# Supplementary Note: Substitutions at a Modelled Nanobody Interface with TsaE

The target is the tRNA threonylcarbamoyladenosine biosynthesis protein TsaE from unclassified Flavobacteriales; the sequence shown may be one domain of it. TsaE is an ATPase that takes part in a universal tRNA modification. The binder is a nanobody of 115 residues. Every structure and every change in binding described here is a model's computation, not a laboratory observation.

Target sequence: MQRCYDISNLDKLSSVALELLTLSDNRIFVIEGELGAGKTTLVKHMCNQLKIVDSVSSPTFSIVNEYWLVNGDKCFHFDFYRLNTLKEAIMLGVDSYFNSGFYCFIEWPDLVKSILPSKYHQIRLTSTNNTRELLYIK

Starting nanobody sequence: EVQLVESGGGLVQAGESLRLSCAASGSVTGIAMMGWYRQPPGKQREGVAAIYLLGNIDYAESVKGRFAISKANAKNTVYLQMNSLRPEDTAVYYCKVIWQLRHYWGQGTQVTVSS

Predicted complex (target, then binder):
Amino acid sequence: MQRCYDISNLDKLSSVALELLTLSDNRIFVIEGELGAGKTTLVKHMCNQLKIVDSVSSPTFSIVNEYWLVNGDKCFHFDFYRLNTLKEAIMLGVDSYFNSGFYCFIEWPDLVKSILPSKYHQIRLTSTNNTRELLYIK
Amino acid sequence: EVQLVESGGGLVQAGESLRLSCAASGSVTGIAMMGWYRQPPGKQREGVAAIYLLGNIDYAESVKGRFAISKANAKNTVYLQMNSLRPEDTAVYYCKVIWQLRHYWGQGTQVTVSS
């Protein structure tokens, strides 16, 4: 089931982030989109809804950032933009993160799609002129 | 904390209608999901309908076109209009709310559809 959200205003983004977290019990979120489409901003709002104790930023020098929630759980934020091969991801053990049962927010997922669990949320962000849209694919 | 009060159940004949309501108590804002589940006799609980904060709606395939979910935001109340009821719709109907990512359930209301 596909859904489309207008996220041009940041005021609406927090409500969209909350809704995305309620759509199923699945905790794996794949977030696709071009540079500057708002992927990291979406992750920040989703993590804020989860009540993280840290600030969220893109993991530009590390492929994964680990954050603590106030309830003691963890969540993981991946950015595979600089990943060159699937082998690099496997050597870093990213499959263990995907299978941990904790939230995983995954930017630039193309190289690792083959090692994702069978079920995950697929989100695509697009930016055109004055409009930013979020397409929830599954 | 959120407490849920369900009403509107009962015994009806096949083809008739019922309207369920569920009110969420307390000073709650930003309820992310309000919905209905049901547990038929001898079966597992199953989803029936859900309405989300931004107005998106899900229905089980078995109730599409017959059931309609709606909400009154000012009253924190969700409704299930059940039309063209069938004996297989007989179940205990449970209200569910997700608020602050916590899941809250009502006590359930019996719906019985005869013949």
């Amino acid at each position: 089931m596909q859904r489309c959200y207008d996220i041009s205003n940041l005021d609406k983004l927090s409500s969209v982030a909350l809704e995305l977290l309620t759509l199923s019990d699945n905790r794996i979120f794949v977030i696709e989109g071009e540079l500057g489409a708002g992927k990291t901003t979406l992750v920040k709002h989703m993590c804020n809804q989860l009540k993280i104790v840290d600030s969220v930023s893109s993991p530009t020098f590390s492929i994964v950032n680990e954050y603590w929630l106030v309830n003691g759980d963890k969540c993981f934020h991946f950015d595979f933009y600089r990943l060159n091969t699937l082998k690099e991801a496997i050597m870093l053990g990213v499959d263990s993160y995907f299978n941990s049962g904790f939230y995983c927010f995954i930017e630039w997922p193309d190289l690792v799609k083959s090692i994702l669990p069978s079920k995950y949320h697929q989100i695509r962000l697009t930016s055109t002129n004055n409009t930013r849209e979020l397409l929830y694919i599954k | 904390e959120v407490q849920l009060v369900e009403s509107g159940g009962g015994l009806v004949q096949a083809g008739e209608s019922l309207r369920l309501s569920c009110a969420a108590s307390g000073s709650v804002t930003g309820i992310a999901m309000m919905g209905w589940y049901r547990q038929p006799p001898g079966k597992q609980r199953e989803g029936v309908a859900a309405i989300y904060l931004l107005g998106n709606i899900d229905y089980a395939e078995s109730v599409k076109g017959r059931f309609a979910i709606s909400k009154a935001n000012a009253k924190n109340t969700v409704y299930l209009q059940m039309n063209s009821l069938r004996p297989e719709d007989t179940a205990v109907y449970y209200c569910k709310v997700i608020w602050q990512l916590r899941h809250y359930w009502g006590q359930g209301t019996q719906v019985t559809v005869s013949s």

Residues are numbered sequentially along each chain as shown, not by an antibody scheme.

The starting design sits on a target helix running from Ser15 to Leu23, and reaches the neighbouring strand residues Arg3 and Tyr5. CDR2 supplies most of the modelled contacts. Binder Tyr52 lies against the target's Arg3, Glu19 and Leu23; binder Leu53 meets Ser15; and binder Leu54 nestles among Tyr5, Ser15, Val16 and Glu19, with its backbone hydrogen-bonded to Glu19. Binder Asn56 touches Arg3 and hydrogen-bonds to Glu19, while binder Asp58 forms a salt bridge with Arg3. From CDR1, binder Ala32 rests on the target's Leu18. From CDR3, binder Ile98 covers Thr22, and binder Leu101 fills a greasy patch made by Leu18, Leu21 and Leu50. This design is the first baseline.

## 1. L54K

The substitution replaces CDR2 Leu54, which contacts the target's Tyr5, Ser15, Val16 and Glu19 and makes a backbone hydrogen bond to Glu19. Predicted binding is reduced, and the baseline stays. The model does not place Lys54 reliably, so its new contacts are unknown. A likely reason is that a charged chain suits the surroundings of Tyr5 and Val16 less well than leucine, even with Glu19 nearby.

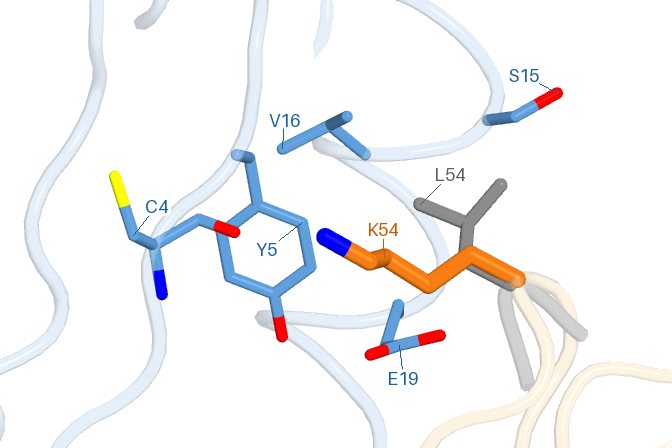
Close-up of L54K modelled on the baseline's pose, with the old side chain gray, the new one orange, and the target's Cys4, Tyr5, Ser15, Val16 and Glu19 blue. The close-ups each come from a single predicted structure, whose polar contacts are dashed; the discussion ignores those that don't recur across predictions.

## 2. L53T and N56G

This candidate changes two CDR2 residues. Leu53 touches the target's Ser15; Asn56 lies against Arg3 and hydrogen-bonds to Glu19. The pair is predicted to weaken binding, so the baseline is kept. Neither new residue has a dependable modelled position. Glycine has no side chain with which to replace asparagine's contacts, which may contribute, but the two effects cannot be separated here.

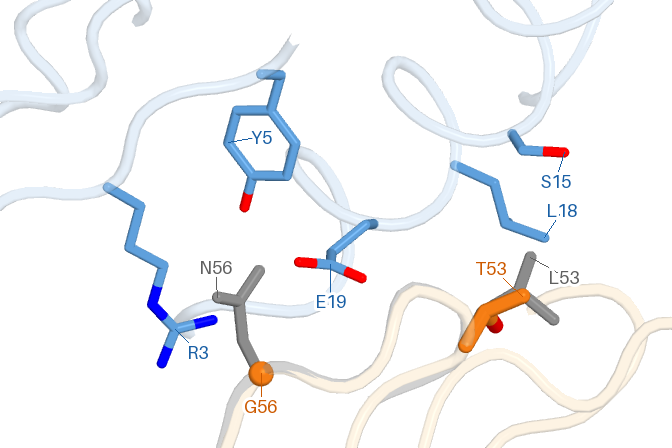
Close-up of L53T and N56G modelled on the baseline's pose, with the target's Arg3, Tyr5, Ser15, Leu18 and Glu19.

## 3. Y52K

Tyr52, in CDR2, lies against the target's Arg3, Glu19 and Leu23. With lysine in its place, the complex is predicted to be destabilized, and the baseline is unchanged. The contacts of Lys52 cannot be read with confidence. The substitution removes an aromatic ring and brings a positive charge towards Arg3, a plausible but tentative explanation given that Glu19 is also close.

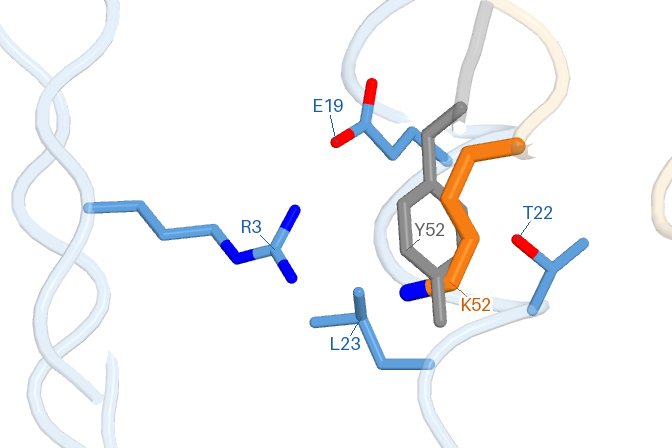
Close-up of Y52K, with the target's Arg3, Glu19, Thr22 and Leu23.

## 4. Y52F

The same Tyr52, with its contacts to the target's Arg3, Glu19 and Leu23, now becomes phenylalanine. The ring remains and only the hydroxyl goes. Predicted binding is nevertheless reduced, and the baseline carries on. The position of Phe52 is uncertain in the model. The loss points to the hydroxyl, yet no hydrogen bond from Tyr52 is seen in the baseline, so the contacts leave the result unexplained.

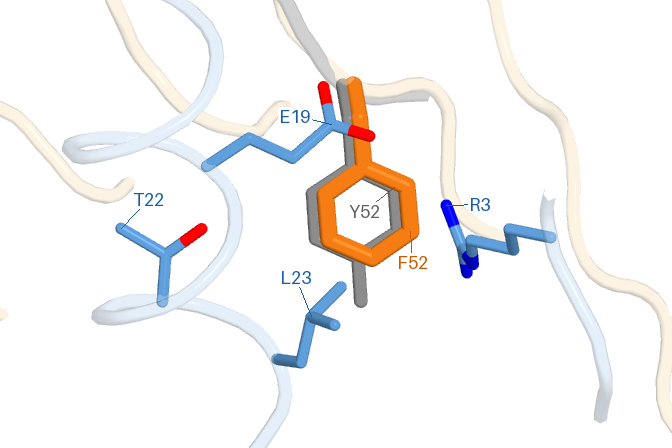
Close-up of Y52F, with the target's Arg3, Glu19, Thr22 and Leu23.

## 5. Y52R

Here arginine replaces Tyr52 and its contacts with the target's Arg3, Glu19 and Leu23. Predicted binding is essentially unchanged, so the baseline is retained. Arg52 still lies against Glu19 and Leu23, and its side chain hydrogen-bonds to both the backbone and the side chain of the target's Thr22. It also sits near Arg3, which has the same charge. The new hydrogen bonds may roughly offset that repulsion and the lost ring.

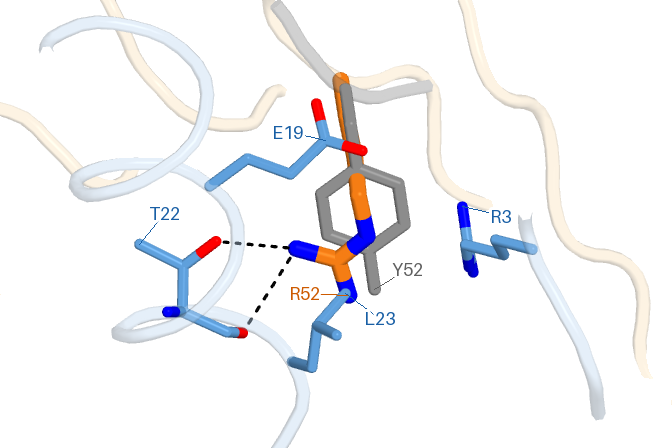
Close-up of Y52R, with the target's Arg3, Glu19, Thr22 and Leu23.

## 6. Q100E and H103N

Both substitutions fall in CDR3. Gln100 has no lasting contact with the target, and His103 only grazes the target's Asp25. Together they are predicted to strengthen binding, and this candidate becomes the baseline. The modelled contacts hardly move: Glu100 still has no steady partner, and Asn103 makes the same glancing contact with Asp25. The contacts therefore do not explain the gain, nor show which substitution provides it.

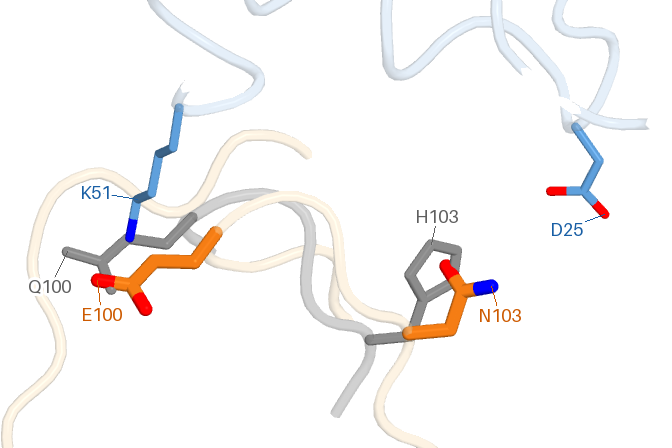
Close-up of Q100E and H103N, with the target's Asp25 and Lys51.

## 7. L54P

Leu54 still fits among the target's Tyr5, Ser15, Val16 and Glu19, with its backbone hydrogen bond to Glu19. Exchanging it for proline strongly reduces predicted binding, and the baseline holds. No trustworthy placement of Pro54 emerges. Proline is smaller than leucine and stiffens the backbone, which may disturb both the packing and the backbone hydrogen bond.

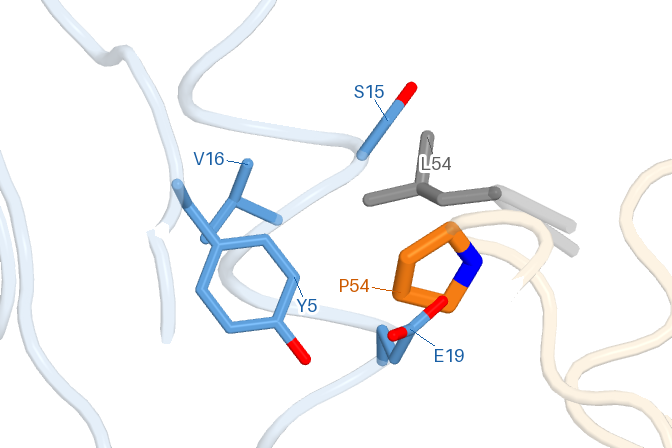
Close-up of L54P modelled on the baseline's pose, with the target's Tyr5, Ser15, Val16 and Glu19.

## 8. D58S and L101T

One substitution is in CDR2, where Asp58 forms a salt bridge with the target's Arg3. The other is in CDR3, where Leu101 packs against the target's Leu18, Leu21 and Leu50. The complex is predicted to be greatly destabilized, and the baseline remains. The model is unsure where either new side chain goes. Serine cannot carry the charge, and threonine is smaller and more polar than leucine; either loss could matter, and this candidate does not separate them.

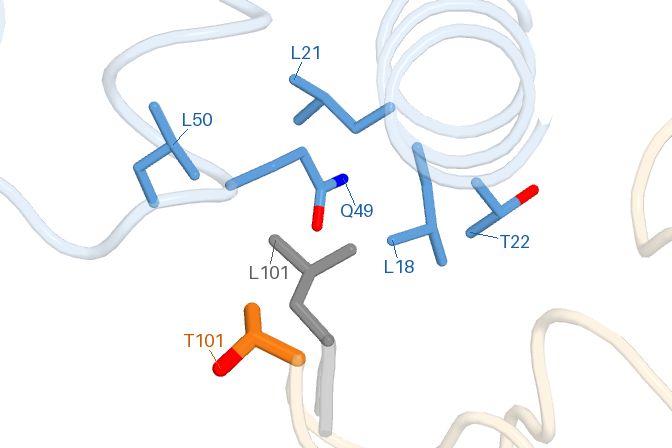
Close-up of L101T modelled on the baseline's pose, with the target's Leu18, Leu21, Thr22, Gln49 and Leu50.

## 9. A32M

Ala32, in CDR1, touches the target's Leu18 and Thr22 in the current baseline. Replacing it with methionine improves predicted binding, and the candidate becomes the baseline. Met32 contacts the same two residues. Elsewhere, binder Leu53 now meets the target's Leu18, and binder Asn103 gains a hydrogen bond to Asp25. The longer hydrophobic chain probably covers more of the surface around Leu18.

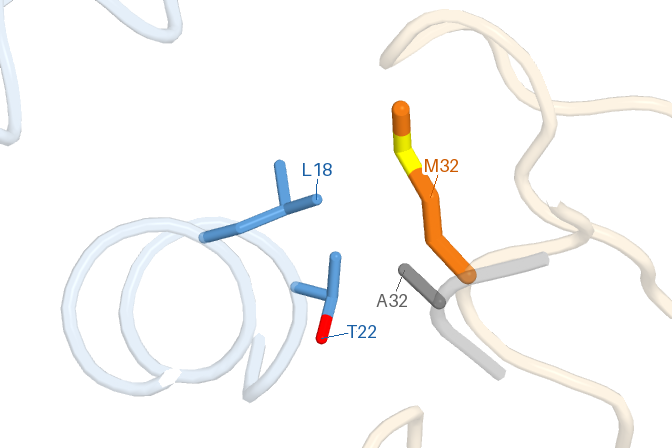
Close-up of A32M, with the target's Leu18 and Thr22.

## 10. N56K and K96Q

Asn56, in CDR2, contacts the target's Arg3 and hydrogen-bonds to Glu19. Lys96, in CDR3, forms a salt bridge with the target's Asp25. Changing both is predicted to weaken binding severely, leaving the baseline in place. Neither replacement is confidently positioned. Glutamine is uncharged and cannot keep the salt bridge to Asp25, a plausible part of the loss, though the share due to N56K is unknown.

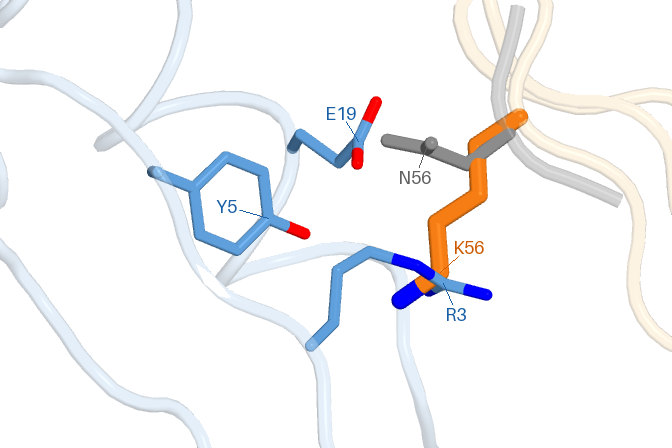
Close-up of N56K modelled on the baseline's pose, with the target's Arg3, Tyr5 and Glu19.

## 11. Y52M and N103E

In this baseline, Tyr52 lies against the target's Glu19 and Leu23, and Asn103 hydrogen-bonds to Asp25. The double substitution sharply reduces predicted binding, so the baseline stands. The new contacts at both sites are unresolved. Glutamate would bring a negative charge towards the negative Asp25, a likely penalty, but the effect of losing the tyrosine is mixed in with it.

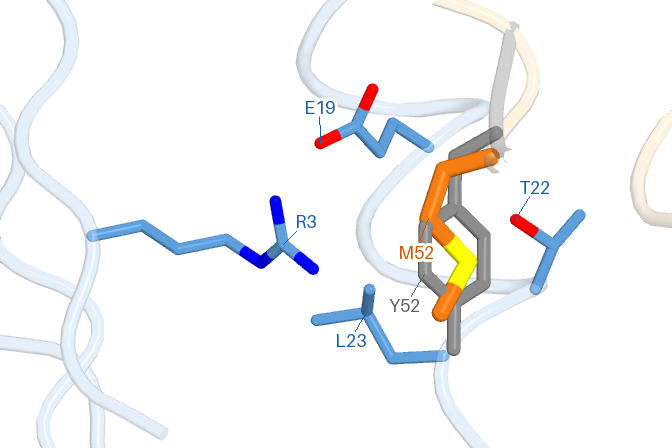
Close-up of Y52M, with the target's Arg3, Glu19, Thr22 and Leu23.

## 12. N103D

Asn103 again starts with its hydrogen bond to the target's Asp25, and here it changes alone. Aspartate is nearly the same size but negatively charged. The substitution is predicted to weaken binding by a large margin, and the baseline is kept. Asp103 has no clear modelled position. Repulsion between two acidic side chains is the simplest inference.

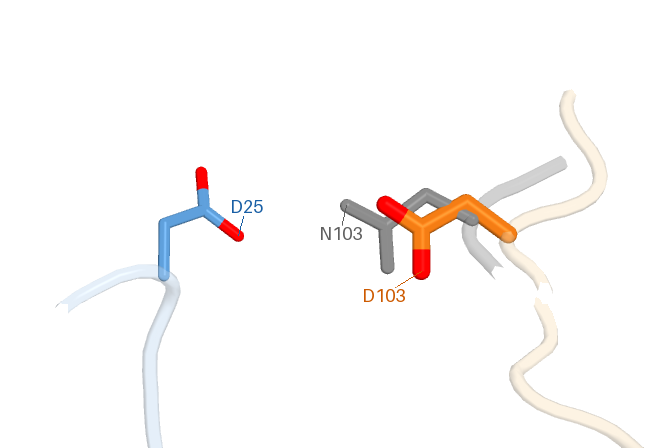
Close-up of N103D, with the target's Asp25.

## 13. N56I

This candidate changes only Asn56, which touches the target's Arg3 and hydrogen-bonds to Glu19. Predicted binding falls steeply with isoleucine, and the baseline does not change. The model offers no firm contacts for Ile56. Its hydrocarbon side chain cannot form hydrogen bonds, so it probably leaves Glu19 without a partner at this point.

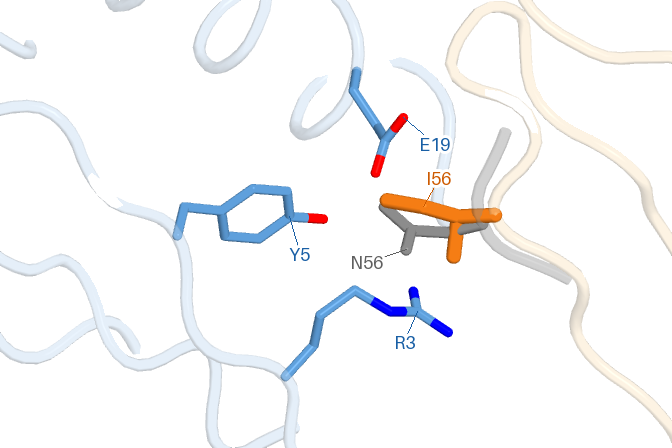
Close-up of N56I modelled on the baseline's pose, with the target's Arg3, Tyr5 and Glu19.

## 14. M32A and N103H

Met32 contacts the target's Leu18 and Thr22, and Asn103 hydrogen-bonds to Asp25. Returning both positions to their starting residues greatly destabilizes the predicted complex, and the baseline is retained. Ala32 still reaches Leu18 and Thr22, but His103 only skims Asp25. Binder Tyr52 regains Arg3, while binder Leu53 loses Leu18. The shorter side chain at 32 probably accounts for part of the loss, since A32M alone is predicted to help; histidine's share is not isolated.

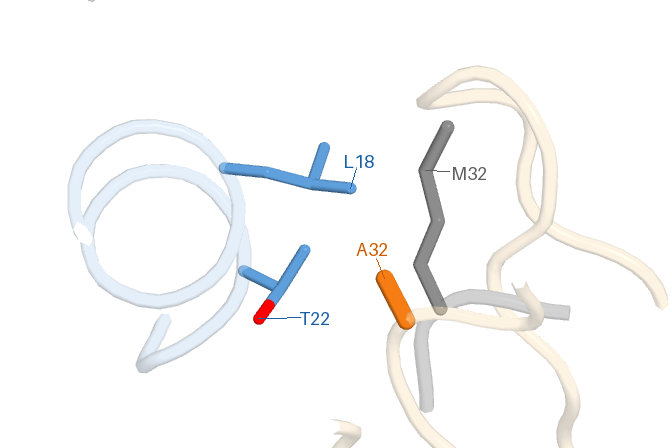
Close-up of M32A, with the target's Leu18 and Thr22.

## 15. Y52F

Phenylalanine returns at position 52, now in a changed background where Tyr52 contacts the target's Glu19 and Leu23. Predicted binding is strongly reduced, a larger drop than before, and the baseline persists. Phe52 again lacks a settled position. Losing the hydroxyl is the only chemical change, but the contacts still do not show what it does.

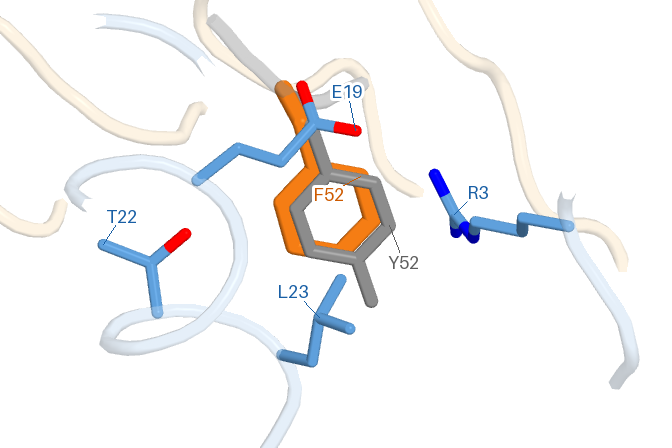
Close-up of Y52F, with the target's Arg3, Glu19, Thr22 and Leu23.

## 16. L53I

Leu53, in CDR2, rests on the target's Leu18. Isoleucine has the same size and greasy character but branches closer to the backbone. Predicted binding is improved, and this candidate becomes the baseline. Ile53 contacts Glu19 instead of Leu18, and binder Met32 no longer touches Thr22. The altered branching may suit the loop better, but the contacts alone do not account for the gain.

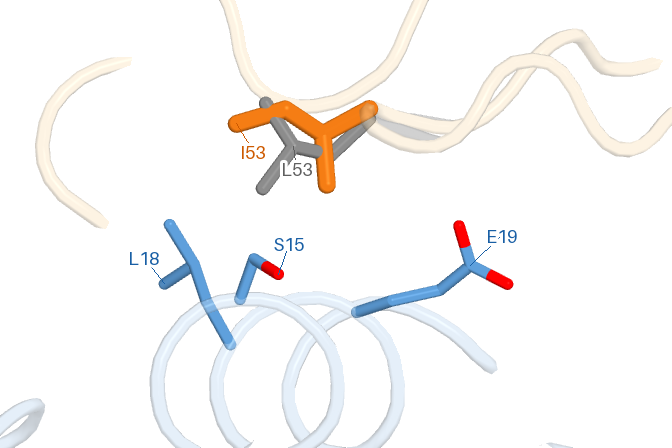
Close-up of L53I, with the target's Ser15, Leu18 and Glu19.

## 17. Y52W

Tyr52 contacts the target's Glu19 and Leu23. Tryptophan keeps an aromatic side chain but is bulkier and has no hydroxyl. The substitution is predicted to weaken binding severely, and the baseline is unchanged. Trp52 cannot be placed with confidence. Its extra bulk may fit poorly, although the results with phenylalanine suggest that size is not the whole story.

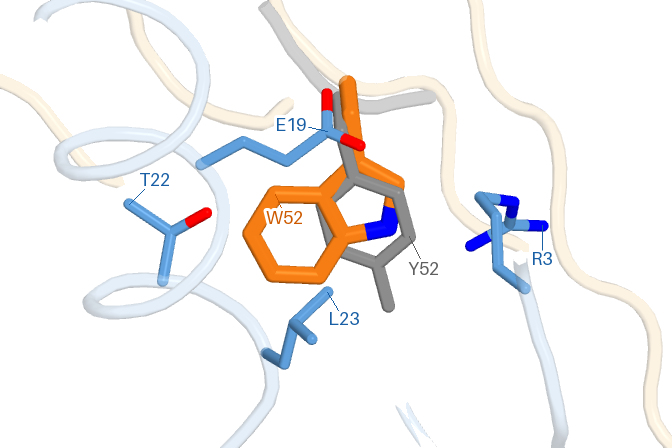
Close-up of Y52W modelled on the baseline's pose, with the target's Arg3, Glu19, Thr22 and Leu23.

## The best design and what this target wants

The best design carries A32M, L53I, Q100E and H103N, and its predicted binding is much improved over the starting design.

Final nanobody sequence: EVQLVESGGGLVQAGESLRLSCAASGSVTGIMMMGWYRQPPGKQREGVAAIYILGNIDYAESVKGRFAISKANAKNTVYLQMNSLRPEDTAVYYCKVIWELRNYWGQGTQVTVSS

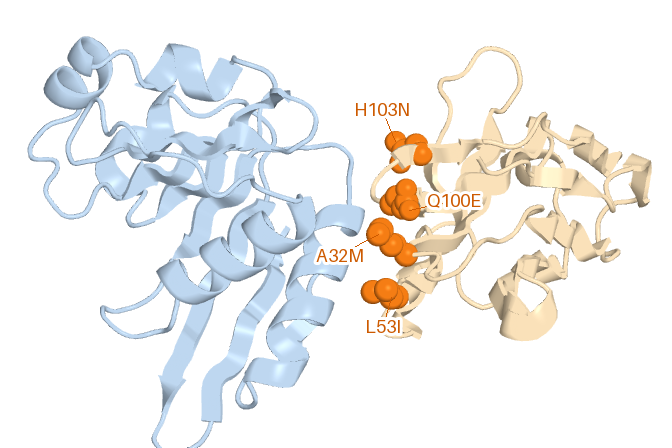
The whole final complex, with the target pale blue, the binder pale orange, and the side chains that differ from the start shown as orange spheres.

The predictions favor a CDR2 that grips the target's Arg3 and Glu19. At position 52 they favor tyrosine: lysine, phenylalanine and tryptophan all lower predicted binding, and arginine only matches tyrosine in the starting background. Position 54 calls for leucine, with neither lysine nor proline a good substitute. Position 53 favors isoleucine over leucine. Asparagine suits position 56, where isoleucine alone is costly; glycine and lysine also do poorly, but only in paired changes. An acid at 58 matches Arg3, though its loss is tested only alongside L101T.

Around the target's Leu18, the predictions favor methionine over alanine at position 32. Leucine at 101 fits the Leu18, Leu21 and Leu50 patch, with the same doubt from pairing.

Near the target's Asp25, a neutral asparagine at 103 is favored and aspartate is best avoided; glutamate fares badly too, but only together with Y52M. Lysine at 96 has the right charge for Asp25, although its removal is tested only with N56K. The benefit of glutamate at 100 is never separated from that of H103N.